Engineer: The target is the iron-sulfur cluster assembly protein CyaY from Burkholderiaceae: MTETEFLQQVKVLFDAIGEHIEAKEADLDVLAHGAVLEIENDDGQKVIVNQQASMNEVWLASREGGYHFKFADGTWVNTRDGADFWVYLERALALLTA

The starting minibinder is: GRVINLGVEVPARVENEEEARRVAREVARRAVRRELGIPEDEELEAEVKKLVRLGDNIVVFVKVIYPPRGRRERLRFPVLVMLRLQ

Folding the sequences together gives this model.
Amino acid sequence: MTETEFLQQVKVLFDAIGEHIEAKEADLDVLAHGAVLEIENDDGQKVIVNQQASMNEVWLASREGGYHFKFADGTWVNTRDGADFWVYLERALALLTA
Amino acid sequence: GRVINLGVEVPARVENEEEARRVAREVARRAVRRELGIPEDEELEAEVKKLVRLGDNIVVFVKVIYPPRGRRERLRFPVLVMLRLQ
């Protein structure tokens, strides 16, 4: 995967995350700065998504831990267990909206 | 300019935010040195930008700075370091 292809897919993912958060109407704010998205509730609790272009990976950090994802066959999958990024993100976001 | 963004998890526990800042700076310098192949005899600087608590975890936003050899231009490398807060 080229750096250009990686950045294109990251942009698709980050845009999709923003649209998803807006659609949830769950009092979550998305702050994008550089390679980082911060998703925050009214209490200041956060989930962090960071792109790691040098490794062609996306990093997700939440109170559950830190997880790495690679783009394979049209989807972002966890590098250790192969699970879908969106499963991990939804689980992390559920902890912000409880 | 070249931009490197890294997320690093460290299994070590820290007792407080002061220790988190200290450990995160060292971890961030090491990560950038390894990624760029910077020789051990060259210095890197690290500045903590902020800390974010994620329950029992803490993410430290670190800016690593490496001047090119024989130049005054500073290269900046954002690194996020995740530690467990005791």
């Amino acid at each position: 995967m080229t750096e250009t292809e990686f950045l294109q897919q990251v942009k698709v993912l980050f845009d999709a995350i923003g649209e998803h958060i807006e659609a949830k109407e769950a009092d979550l704010d998305v702050l994008a700065h550089g390679a980082v998205l911060e998703i925050e509730n009214d209490d200041g609790q956060k989930v962090i998504v960071n792109q790691q272009a040098s490794m062609n990976e996306v990093w997700l950090a939440s109170r559950e831990g830190g997880y790495h994802f690679k783009f394979a066959d049209g989807t972002w999958v966890n590098t250790r267990d192969g699970a879908d990024f969106w499963v991990y993100l939804e689980r992390a976001l559920a902890l912000l909206t409880a | 300019g070249r931009v490197i963004n890294l997320g690093v998890e460290v299994p070590a526990r820290v007792e407080n935010e002061e220790e988190a800042r200290r450990v995160a700076r060292e971890v961030a310098r090491r990560a950038v040195r390894r990624e760029l192949g910077i020789p051990e005899d060259e210095e890197l600087e690290a500045e903590v930008k902020k800390l974010v608590r994620l329950g029992d975890n803490i993410v430290v936003f670190v800016k690593v700075i490496y001047p090119p050899r024989g130049r005054r231009e500073r290269l900046r490398f954002p690194v996020l370091v995740m530690l467990r807060l005791q």

All structures and binding changes here are computed predictions, unconfirmed by measurement.

What does L80V do, on the binder's fourth strand?

Analyst: Predicted binding is weaker. Leu80 rests against the target's Val36, Asn50 and Trp59, whereas valine reaches only Trp59. The binder's Glu9 also loses its hydrogen bond to Trp59 and its packing there and on His68. Valine is probably too short for this patch.

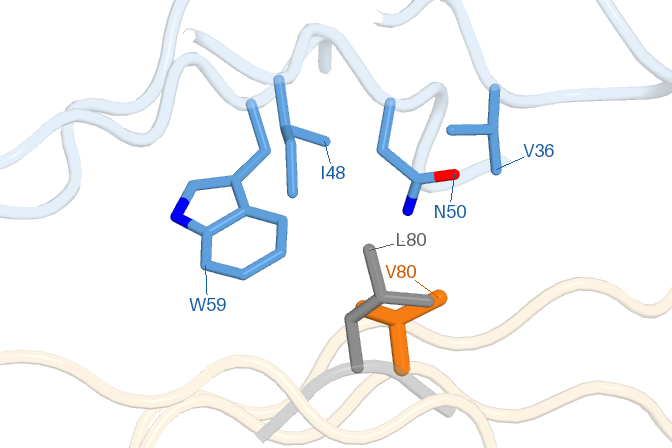
L80V near the target's Val36, Ile48, Asn50 and Trp59, with the old side chain gray, the new one orange and target residues blue. The close-ups each come from a single predicted structure, whose polar contacts are dashed; the text goes by what most predictions agree on, which may be fewer bonds.

Engineer: What about G7A, on the first strand?

Analyst: It comes out ahead in the prediction and becomes the current lead. Gly7 offers a backbone hydrogen bond to the target's Gln52; alanine instead packs against Gln52 and Trp59. The binder's Phe61 gains contact with target Val36, while its Glu35 loses a hydrogen bond to Ser54. The methyl group plausibly fills a small gap beside the tryptophan.

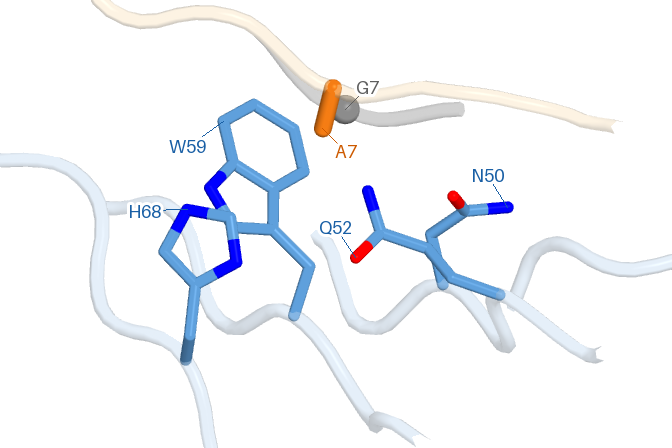
G7A with the target's Asn50, Gln52, Trp59 and His68.

Engineer: And N5S, in the loop before that strand?

Analyst: It is predicted to be neutral, so the current lead stays. Asn5 hydrogen-bonds to the backbone of target Gln51, and serine bonds to Asn50 instead. The binder's Arg2 loses its bond to the target's Ala53 backbone. Either small polar side chain seems able to find a partner.

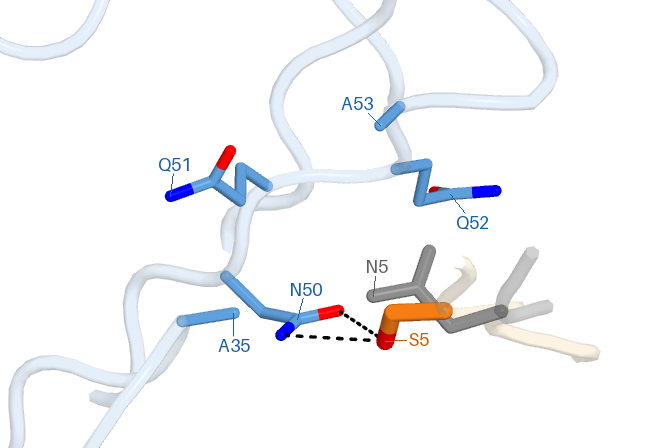
N5S with the target's Ala35, Asn50, Gln51, Gln52 and Ala53.

Engineer: How does K50Y fare, on the second strand?

Analyst: It is expected to reduce affinity and is dropped. Lys50 forms a salt bridge with the target's Glu38, which tyrosine only grazes, and the binder's Arg2 loses contact with target Glu3. A bulky aromatic ring may sit poorly beside that acidic side chain.

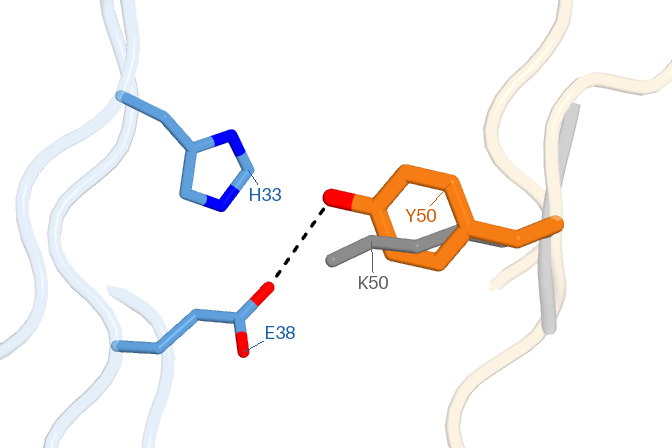
K50Y with the target's His33 and Glu38.

Engineer: What happens with I4V in the opening loop and E9R on the first strand?

Analyst: This mutant falls far behind in the prediction. Ile4 only brushes the target's Ser54, and valine has no lasting contact. Glu9 hydrogen-bonds to target Trp59 and His68 and packs against both and Gly66. Arginine loses all that and brings a positive charge near the target's Arg80. That makes E9R the likelier cause, though the substitutions are not separated.

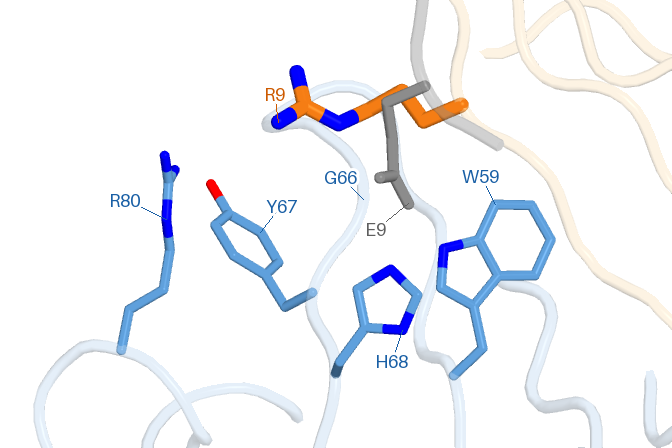
E9R with the target's Trp59, Gly66, Tyr67, His68 and Arg80.

Engineer: And I4L together with K63E, on the third strand?

Analyst: Predicted binding is stronger, and both enter the current lead. Their own contacts don't explain it: residue 4 still only skims the target's Ser54, and residue 63 has no steady partner either way. Nearby, the binder's Asn5 gains a hydrogen bond to the target's Ala53 backbone, Leu6 packs against Met55, and the Ala7 backbone bonds to Gln52. This stretch may settle more snugly, but neither substitution can take the credit alone.

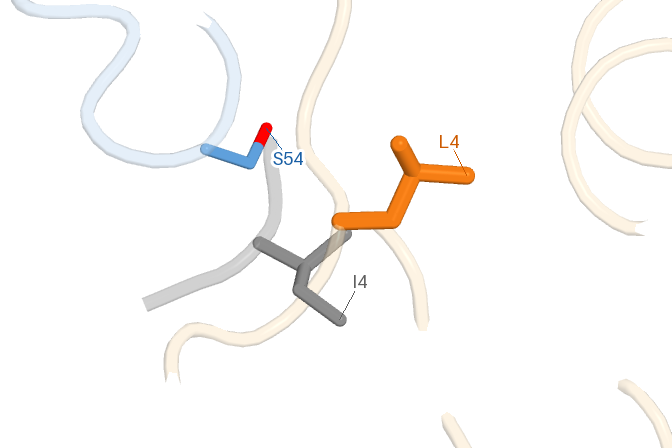
I4L with the target's Ser54.

Engineer: What about L4V with M82V, on the fourth strand?

Analyst: Predicted binding is much weaker, and the mutant has no reliable placement from which to read contacts. In the current lead, Leu4 hardly meets the target, while Met82 lies across its Trp59, Ala61, Gly65 and Gly66. A short, branched valine probably cannot cover that shallow surface, although L4V may contribute.

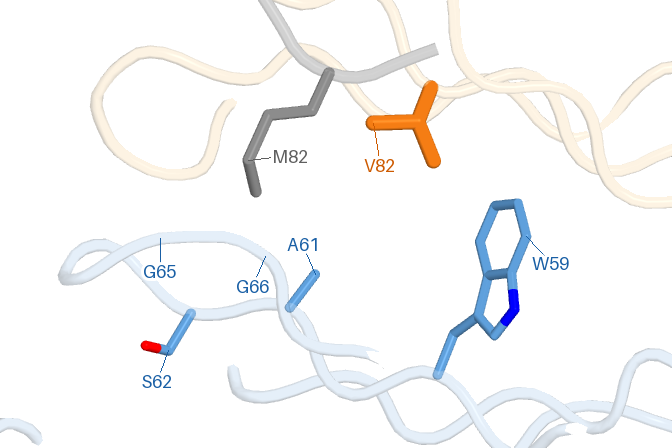
M82V with the target's Trp59, Ala61, Ser62, Gly65 and Gly66.

Engineer: How about G55D, in the loop between the second and third strands, with V59N on the third?

Analyst: The pair is predicted to be strongly deleterious, and how it would dock is uncertain. Gly55 only grazes the target's Arg63, whereas Val59 sits against Ile48 and Trp59. Burying a polar amide against those hydrophobic residues could be costly, but the loop may also need glycine's flexibility.

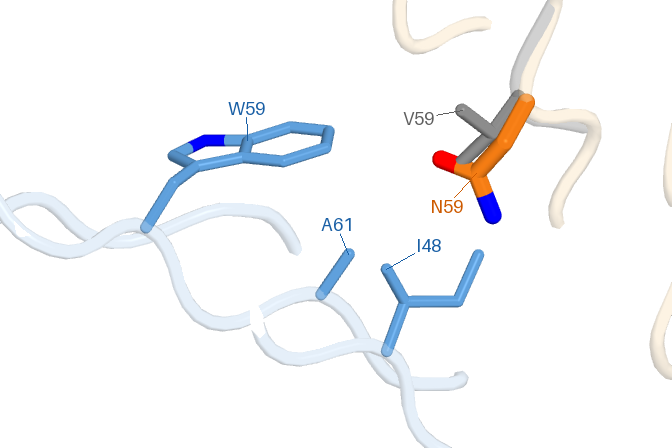
V59N, with the mutant laid onto the earlier design's pose, near the target's Ile48, Trp59 and Ala61.

Engineer: What does G55Y do by itself?

Analyst: It comes out behind in the prediction. Tyrosine packs against the target's Gln45 and Arg63, well beyond glycine's reach, and the binder's Arg2 gains a hydrogen bond to the Thr2 backbone. However, the binder's Val52 loses contact with target Lys46. Replacing glycine may strain the loop, so added contact need not help.

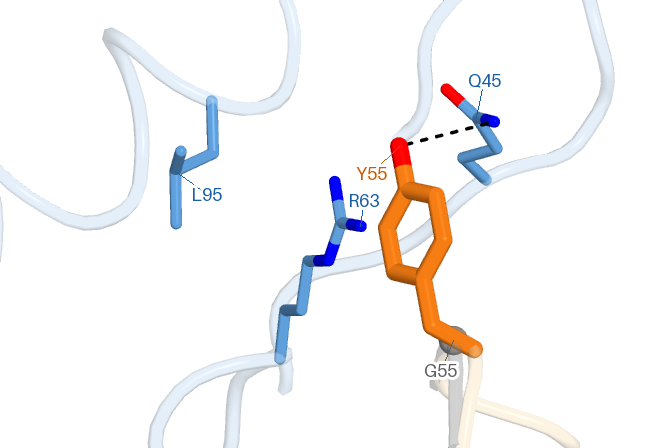
G55Y with the target's Gln45, Arg63 and Leu95.

Engineer: And L4M with N57Q, on the third strand?

Analyst: They are expected to reduce affinity sharply. Methionine loses Leu4's faint touch on the target's Ser54. Asn57 hydrogen-bonds to the backbones of target Ser62 and Arg63; the longer glutamine keeps only the Ser62 bond and leans on Gly65. The binder's Arg2 and Asn5 also lose hydrogen bonds, despite new packing by Asn5 and Leu80. Asparagine's length may suit that backbone, but either substitution could be responsible.

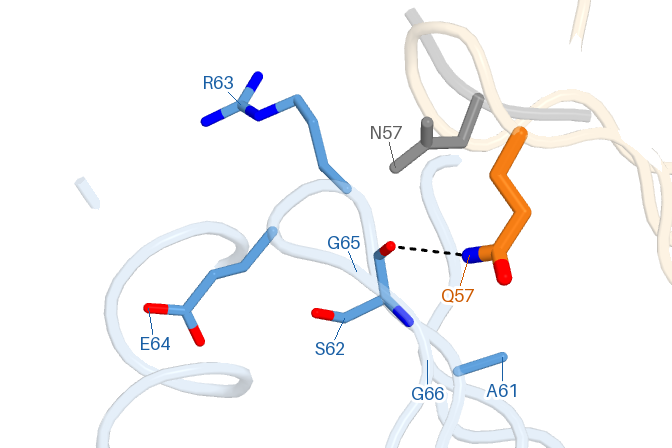
N57Q with the target's Ala61, Ser62, Arg63, Glu64, Gly65 and Gly66.

Engineer: What about R2Y in the opening loop and L6Y on the first strand?

Analyst: Predicted binding is weaker. Arg2 hydrogen-bonds to the target's Asn56 and the backbones of Met1 and Ala53, and lies against Glu3, Ala53 and Ser54. Leu6 covers target Met55 and bonds through its backbone to Gln52. Both tyrosines merely brush the surface, and the binder's Asn5 loses its bonds to the Gln51 and Ala53 backbones. The segment seems to loosen, though the blame cannot be divided.

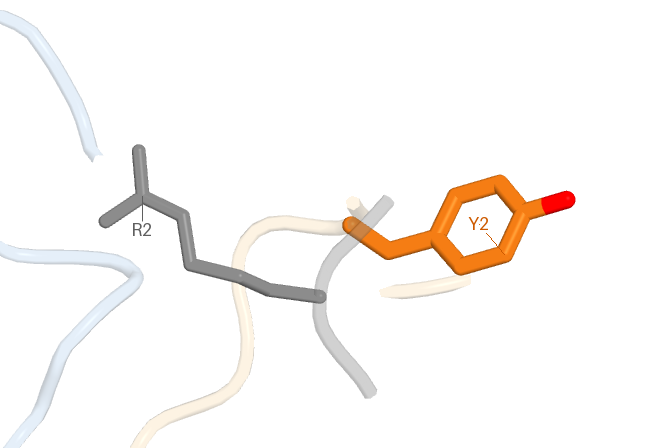
R2Y, with the old binder laid onto the new pose and no target residue close enough to draw.

Engineer: How does K50N compare with the current lead?

Analyst: It comes out level in the prediction and is not kept. Asparagine gives up the salt bridge to the target's Glu38 and finds no steady partner, and the binder's Val52 loses contact with Lys46. The bridge therefore looks dispensable, which suggests that tyrosine's cost comes from its bulk or hydrophobicity more than from the missing charge.

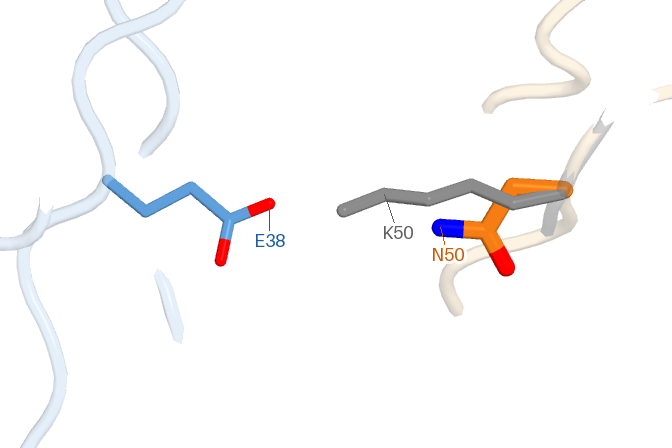
K50N with the target's Glu38.

Engineer: And N5S combined with K50R?

Analyst: The pair is expected to enhance affinity, and this mutant becomes the current lead. By now Asn5 bonds along the target's Gln51, Ala53 and Ser54; serine instead hydrogen-bonds to Gln52 and keeps the backbone bond to Ser54. Arg50 retains the Glu38 salt bridge, though near the target's like-charged Lys46. The binder's Ala7 gains packing on Gln52, while Phe61 loses Val36. N5S alone is neutral on an earlier lead, which hints at arginine or the combination, but the contacts don't settle it.

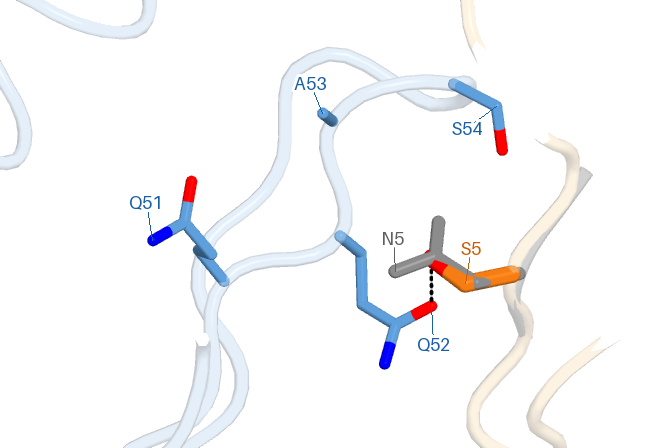
N5S with the target's Gln51, Gln52, Ala53 and Ser54.

Engineer: What does L80W do?

Analyst: It is predicted to be neutral, so leucine stays. In the current lead, Leu80 touches the target's Asn50 and Trp59, and tryptophan extends to Val36 too. Meanwhile, the binder's Glu9 stops packing on Trp59, and its Phe61 on Ile48. The gain and losses may cancel.

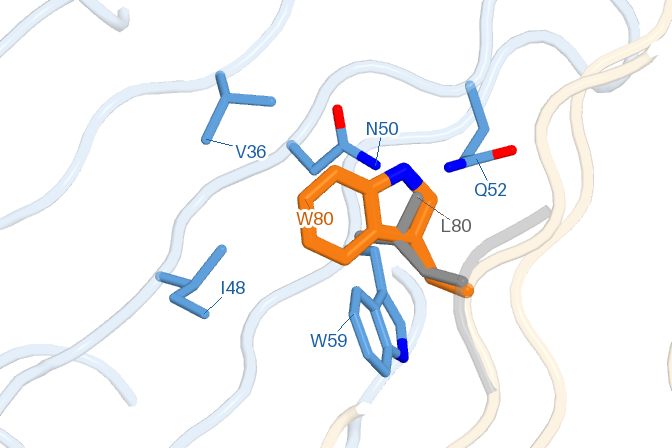
L80W with the target's Val36, Ile48, Asn50, Gln52 and Trp59.

Engineer: And L80Y?

Analyst: Predicted binding is about the same, and it is not carried forward. Tyrosine also adds the target's Val36 to leucine's contacts, while the binder's Glu9 loses its packing on Trp59. Taken with valine and tryptophan, this suggests that the position needs leucine's reach but gains nothing from more bulk.

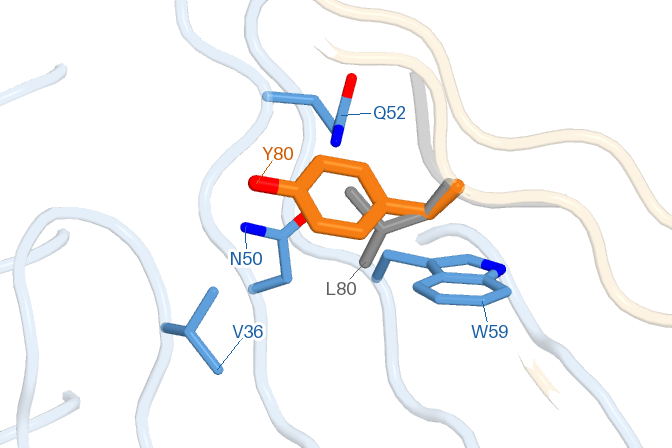
L80Y with the target's Val36, Asn50, Gln52 and Trp59.

Engineer: What about G1L, at the binder's N-terminus, with R50L?

Analyst: This mutant comes out far behind in the prediction, with no dependable binding position. Gly1 barely reaches the target's Glu3, and Arg50 pairs with Glu38. Leucine cannot form that salt bridge, but neither can the tolerated asparagine. A hydrophobic group among charged residues may be the problem, or G1L may disturb the opening loop.

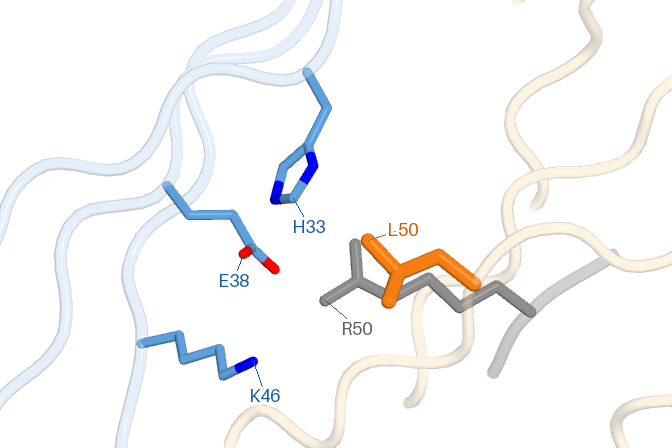
R50L with the target's His33, Glu38 and Lys46.

Engineer: Which design is best overall?

Analyst: The current lead, carrying I4L, N5S, G7A, K50R and K63E. It comes out far ahead of the start in the prediction, and its interface is modelled with confidence. Its sequence is: GRVLSLAVEVPARVENEEEARRVAREVARRAVRRELGIPEDEELEAEVKRLVRLGDNIVVFVEVIYPPRGRRERLRFPVLVMLRLQ

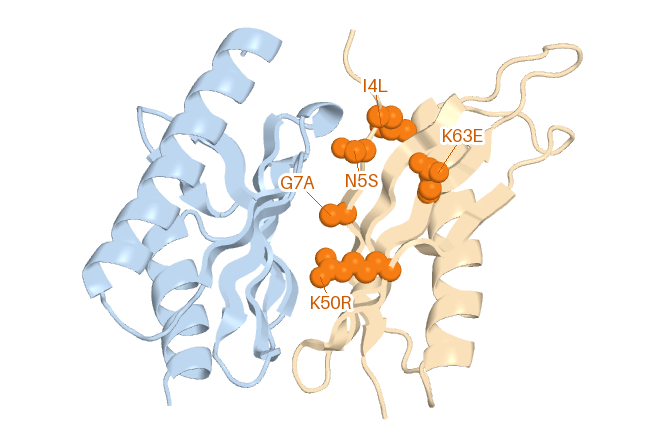
The whole final complex, with the target pale blue, the binder pale orange and side chains that differ from the start as orange spheres.

Engineer: So what does this target want from a binder?

Analyst: The predictions favor hydrophobic cover around the target's Trp59 and Ile48: a small alanine at binder position 7, leucine or a larger aromatic at 80, and Val59, Phe61 and Met82. The binder's Val52 and Leu54 extend that cover over target Lys46.

Around this patch, they favor well-placed polar groups: Glu9 for the target's Trp59 and His68, Asn57 for the Ser62 and Arg63 backbone, and Arg2, a small polar residue at 5 and Leu6 along the target's Gln52 to Asn56. Binder position 50, facing Glu38, appears to prefer a polar side chain, with arginine in the best design. Leu4 and Glu63 arrive together, without a clear direct role.

The predictions argue against valine at binder position 80 and tyrosine at 50 or 55. With less certainty, because these changes come in pairs, they also disfavor a positive charge at 9, a polar residue at 59, a short one at 82, a longer one at 57, leucine at 50 and tyrosines at 2 and 6.